# A minibinder against the Sphingomonas toxin ParE1/3/4

A lone phenylalanine is the only aromatic residue in this site on the Sphingomonas toxin ParE1/3/4. Around it lie helical surfaces of mixed hydrophobic and charged character and the edge of an N-terminal strand.

Target sequence: MAVELSAEADRDLAELIASGLERYGLAASDRYVARLPEAFEMIDSFPRIARLRDEIDGATRGFPVGVHIIFYQVDDADDVLILRIRHRREDWLAN

Starting binder, 75 residues: MSKNDDNLRFRIDDLKEYIKMIDEAAAKFLKKMRKLAKKGGSMPSSKERKEAMKEFIKYIDEAAKKFIERKRKEE

Backbone model:
């Protein structure tokens, strides 16, 4: 029903959309970007669908979408916080 | 958990509309960049692109807050 984004995730989202449009053009970007709401809906419906990632902190989950990974956490009430949306080839362990 | 007052809470349907808004804003941003390249006779430098991206991100930060406020008023 609802998803919370950190300020960092919102900025990641804006950056990935602008970069995708610049690199791949409008049509390809539109198709790719449409996958993001579907991924958010999946995470909202099944918060624990992605495994916990011990390589980060054991509390963060990563849901892959294309060449990006949605990093998120789930609390005891099944509320989802989207922390970051990072490119697969970035060093997201460096922060 | 990184919950604080800077977090942005969306209904899933509102998030779809928000992403479409970002997409439209990004298209305008890229059109502006192309106009600058034509006036200068060359592509913008790496530094110019970084500064333009910072401005776009700042615009989206403000737009996100306005979007959420508008949706709350509609309830």
């Amino acid at each position: 029903m609802a998803v919370e984004l950190s300020a960092e995730a919102d900025r990641d989202l804006a950056e990935l959309i602008a970069s995708g449009l610049e690199r791949y053009g409008l049509a390809a970007s539109d198709r790719y970007v449409a996958r993001l709401p579907e991924a958010f809906e999946m995470i909202d419906s099944f918060p624990r669908i992605a495994r916990l990632r011990d390589e980060i902190d054991g509390a963060t989950r990563g849901f892959p979408v294309g060449v990006h990974i949605i990093f998120y956490q789930v609390d005891d009430a099944d509320d989802v916080l989207i922390l970051r949306i990072r490119h697969r080839r970035e060093d997201w362990l460096a922060n | 958990m990184s919950k604080n007052d800077d977090n942005l809470r969306f209904r899933i349907d509102d998030l779809k509309e928000y992403i479409k808004m970002i997409d439209e804003a990004a298209a305008k941003f890229l059109k502006k960049m192309r106009k600058l390249a034509k006036k200068g006779g060359s592509m913008p430098s790496s530094k110019e692109r970084k500064e333009a991206m910072k401005e776009f991100i700042k615009y989206i930060d403000e737009a996100a807050k306005k979007f959420i406020e508008r949706k709350r008023k509609e309830e």

All structures here were modelled, and every effect on binding is a computed estimate that no experiment has checked.

The binder began with a short strand paired against target V3 and L5. Its first helix ran from the phenylalanine, F40, toward target L21, and its second crossed target A14 and A18. Each candidate was made from the best design so far, the working design, and compared with it.

## The strand and the surface around F40

The first candidate combined L8M, I19V and R49M, and predicted binding was greatly reduced. Binder L8 had paired with target L5 and rested on D10, I19 had covered target L13, P37 and F40, and R49 had formed a salt bridge with target E22. A shorter side chain at 19 or the missing charge at 49 could have mattered, but the model found no reliable placement, so the new contacts were unknown.

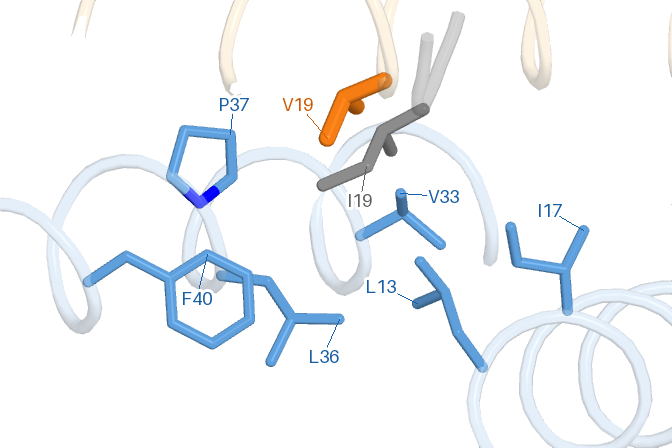
I19V near target L13, V33, P37 and F40, with the old side chain gray, the new one orange and target residues blue. The close-ups each come from a single predicted structure, whose polar contacts are dashed; some don't hold up in repeat predictions, and the text doesn't count them.

S2V with L15A brought a large predicted loss, again without a trustworthy pose. Binder S2 had only grazed target Q73 and L81, whereas L15 had leaned on target F40. Removing that hydrophobic cover seemed the likelier cause, though neither swap was tried alone.

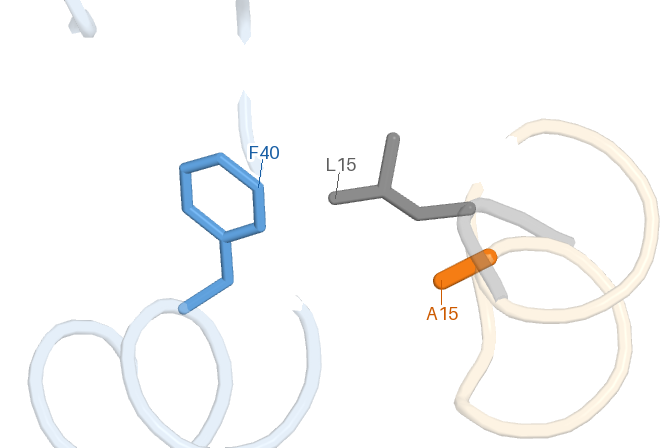
L15A beside target F40, with the variant laid onto the earlier design's pose.

## The first helix and its neighbours

With D23F alone, predicted binding improved. The aspartate had sat near target D30, negative charge against negative charge. The phenylalanine instead lay against target I17, L21, L26, S29, D30 and V33, so it probably both relieved repulsion and filled a largely hydrophobic patch. This became the working design.

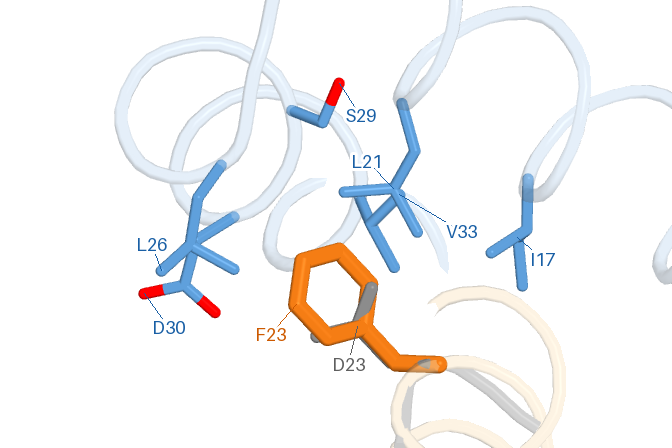
D23F among target I17, L21, L26, S29, D30 and V33.

I12L, F23Q and I60E together reduced predicted binding. Leucine at 12 kept the backbone hydrogen bond to target M1 and the surrounding contacts, adding target F40. Glutamine at 23, however, reached only target I17, and glutamate at 60, while still on target A14, brought a negative charge near D10. Either of those could explain the result.

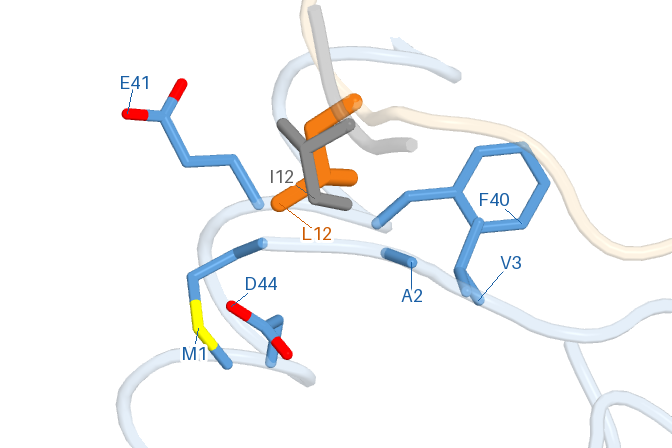
I12L with target M1, V3, F40, E41 and D44.

The next candidate carried K16N, I22E and I60N and gave a predicted loss. Position 16 stayed on target P37. Binder I22 had covered target L13, A14 and I17, but glutamate held only L13 and came close to the acidic D10. Asparagine at 60 traded packing on target A14 for a hydrogen bond to D10. Polar groups appeared to be poor substitutes on this nonpolar stretch.

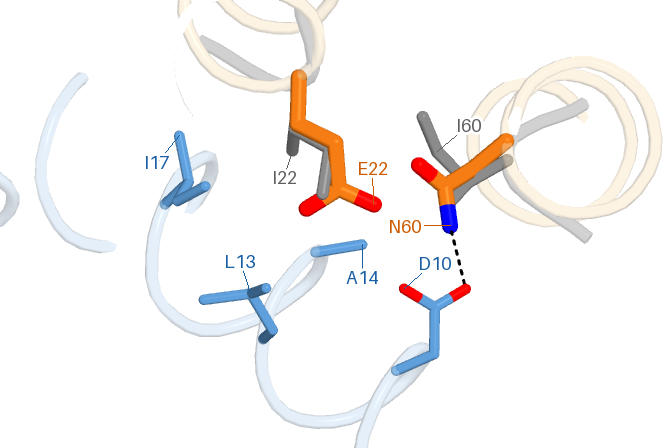
I22E and I60N near target D10, L13, A14 and I17.

## The strand pairing and target D10

For L8R, Y18F and L30R, predicted binding fell sharply. Arginine at 8 kept the backbone pairing with target L5 and formed a salt bridge with D10. Phenylalanine at 18, lacking the tyrosine hydroxyl, lost the hydrogen bond to that same aspartate. Arginine at 30 stayed on target L21 but left E22, and binder F23 slipped off target V33. The new salt bridge evidently did not compensate for the other changes.

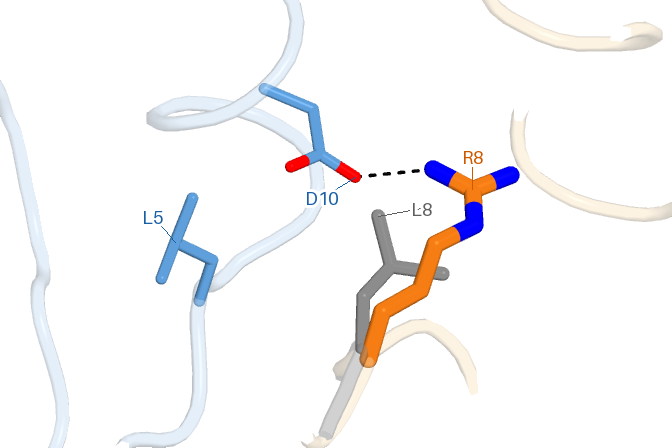
L8R beside target L5 and D10.

Pairing F10L with L30Q reduced predicted binding. Leucine at 10 preserved the backbone bond to target V3 but no longer reached L5 as the ring had. Glutamine at 30 remained on target L21 and hydrogen-bonded to its backbone, while giving up E22. Lost side-chain packing at either position was a plausible cause.

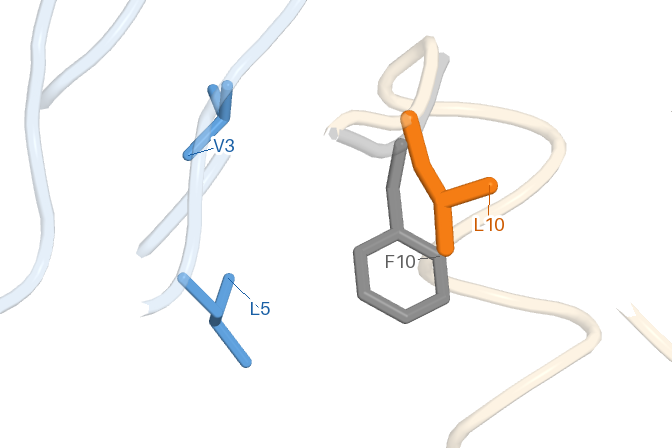
F10L beside target V3 and L5.

M1S, F10Y and A64L produced a large predicted loss. Binder M1 had rested on target Q73, D75 and L81, and serine made no lasting contact. Tyrosine at 10 kept the phenylalanine's contacts and added a hydrogen bond to target D10, while leucine at 64 pressed against that residue too. Binder Y18 lost its own bond to D10, suggesting crowding there, although losing the methionine may also have counted.

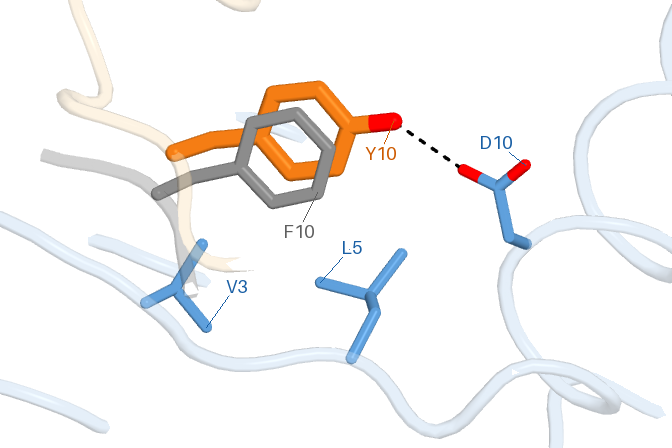
F10Y with target V3, L5 and D10.

Combining R9E and I60M improved predicted binding. Position 9 kept target A2 but let go of E4, which regained an earlier hydrogen bond from binder N7. Methionine at 60 sat on target A14 as isoleucine had, and binder I19 picked up target V33. These small shifts did not clearly explain the gain or single out either swap. Both passed into the working design.

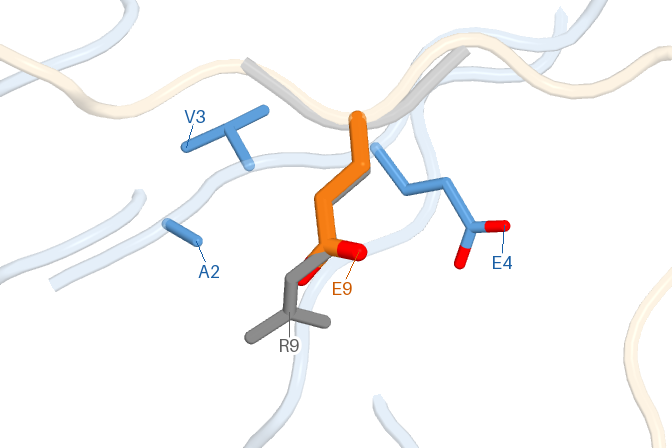
R9E next to target A2, V3 and E4.

## Around target L21 and the helical faces

F23P by itself greatly reduced predicted binding. Of the patch that the ring had covered, proline touched only target V33. Farther away, binder I12 lost its backbone bond to target M1 and its packing on M1 and V3. Proline cannot donate a helical hydrogen bond, so it may have distorted the helix as well as vacating the patch.

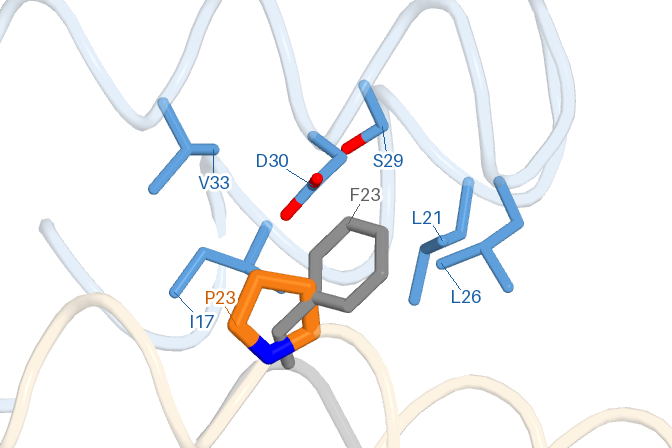
F23P among target I17, L21, L26, S29, D30 and V33.

E9R, L30V and K35E yielded a predicted gain. The restored arginine touched target A2 as glutamate had, valine kept the leucine's contacts with target L21 and E22, and position 35 had no steady partner before or after. Binder A26 gained target I17, and I12 exchanged target V3 for F40. The helix may have settled differently around the smaller valine, but no swap was isolated. All three entered the working design.

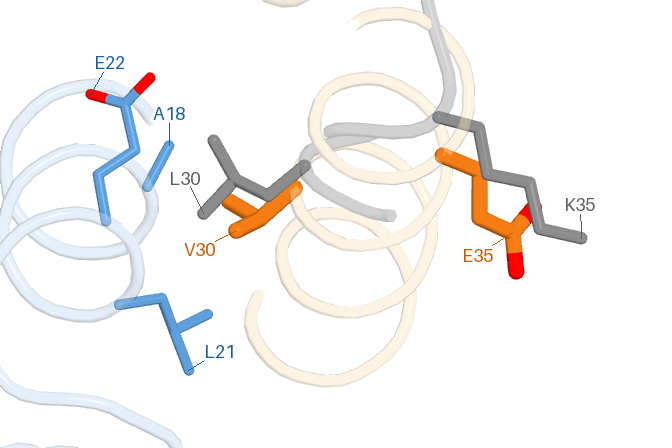
L30V and K35E, shown with target A18, L21 and E22.

A27I with D61S left predicted binding essentially unchanged, and neither was kept. Isoleucine made firmer contact with target L21 and L26 than alanine had. Serine at 61 gave up a salt bridge with target R11 but also removed a negative charge near D10, effects that may have cancelled.

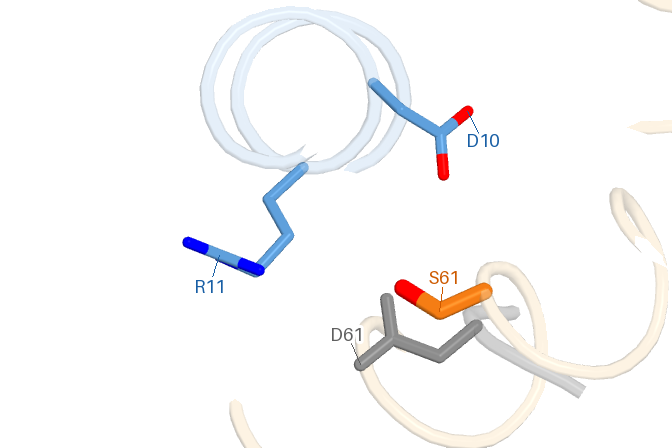
D61S near target D10 and R11.

Predicted binding was reduced by K16F with F29L. The new ring at 16 added target E41 to the existing P37 contact. Leucine at 29 lost the phenylalanine's hold on target A18, and binder A26 came off target I17. Thinner packing at this end of the helix was one possible reason, though an aromatic ring beside a glutamate may also have been unhelpful.

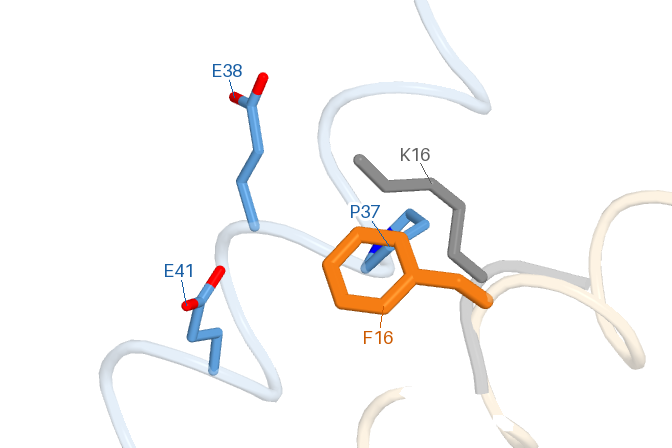
K16F beside target P37, E38 and E41.

## The N-terminal loop and the rim

K3Q made no appreciable difference to predicted binding and was not retained. Neither lysine nor glutamine at this binder loop position held on to the target.

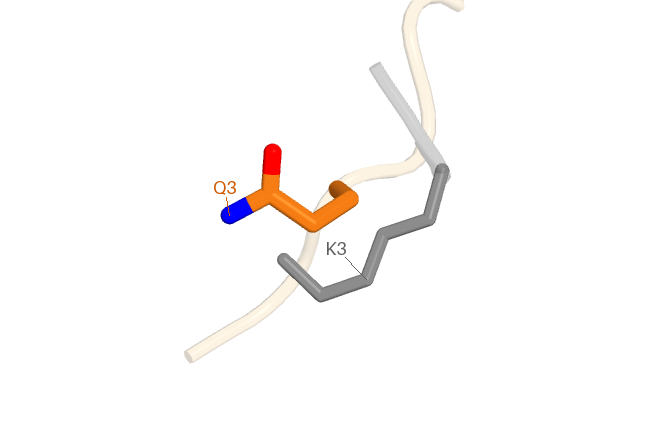
K3Q, with no target residue close enough to draw.

After N4L, predicted binding was about the same, and the working design stood. Position 4 had no stable contact in either form. Binder N7 lost its hydrogen bond and packing with target E4, suggesting that these contributed little.

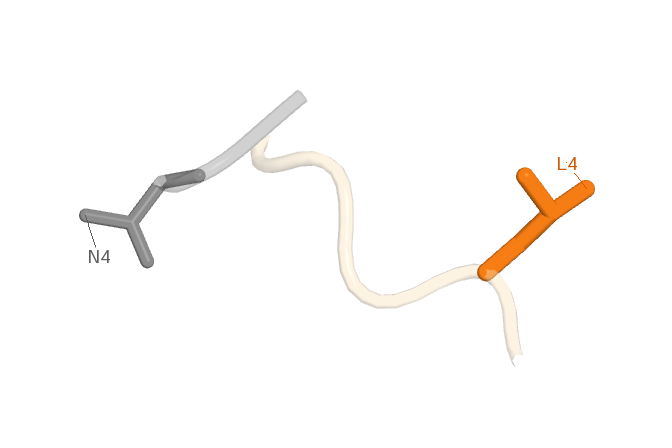
N4L, with the old binder laid onto the new pose and no target residue close enough to draw.

Grouping K3Q, M33L and K54A also left predicted binding unchanged, and none was carried forward. Positions 3 and 54 remained without steady partners, while leucine at 33 merely brushed target E22, which methionine had not engaged.

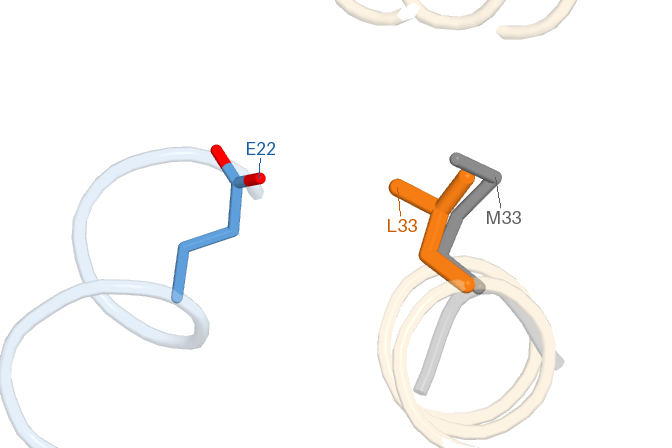
M33L near target E22.

On its own, A27I was neutral for predicted binding and was set aside. Isoleucine rested on target L21, which alanine had only skimmed, and binder F29 gained target E22. Extra contact at this rim apparently offered little.

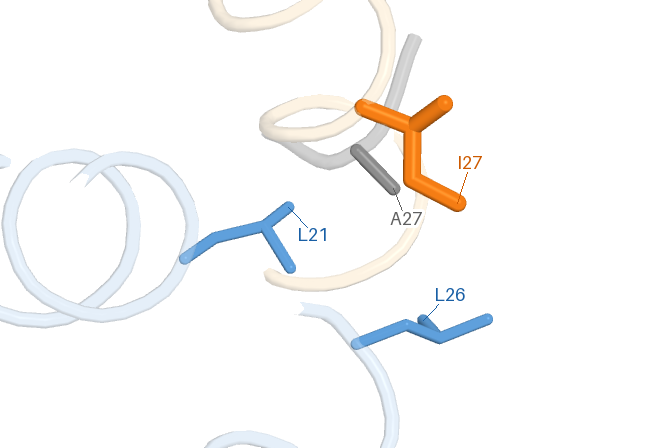
A27I beside target L21 and L26.

## What the target wants from a binder

The best design overall carried D23F, L30V, K35E and I60M, with position 9 back at arginine. Its predicted binding was greatly improved over the start, and its interface was modelled with confidence.

Final binder: MSKNDDNLRFRIDDLKEYIKMIFEAAAKFVKKMRELAKKGGSMPSSKERKEAMKEFIKYMDEAAKKFIERKRKEE

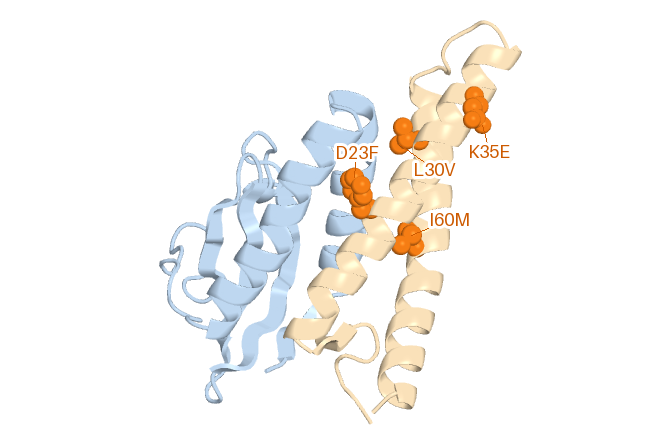
The final complex, with the target pale blue, the binder pale orange and side chains that differ from the start as orange spheres.

The predictions favored, most clearly, a large hydrophobic side chain at binder position 23. Phenylalanine covered the patch formed by target I17, L21, L26 and V33, and was the only swap to give a predicted gain alone.

The other preferences were inferred from contacts and combined swaps. Binder L8, F10 and I12 supplied backbone bonds to target L5, V3 and M1, with the ring at 10 also covering L5. Aliphatic side chains at 12, 15 and 19 surrounded target F40. Nonpolar residues at 22, 26, 29, 53, 56, 57 and 60 covered the helical face bearing target A14, I17 and A18, and a compact valine at 30 suited target L21. Binder Y18 offered a hydroxyl to target D10, and R49 a positive charge to target E22.

The predictions argued against proline at 23, new acidic groups near target D10 or D30, and trimming the side chains that met target F40, L5 or A18. Candidates that added hydrogen bonds or salt bridges while giving up packing fared worse, and swaps at binder positions 3, 4, 27, 33, 54 and 61 brought no predicted benefit.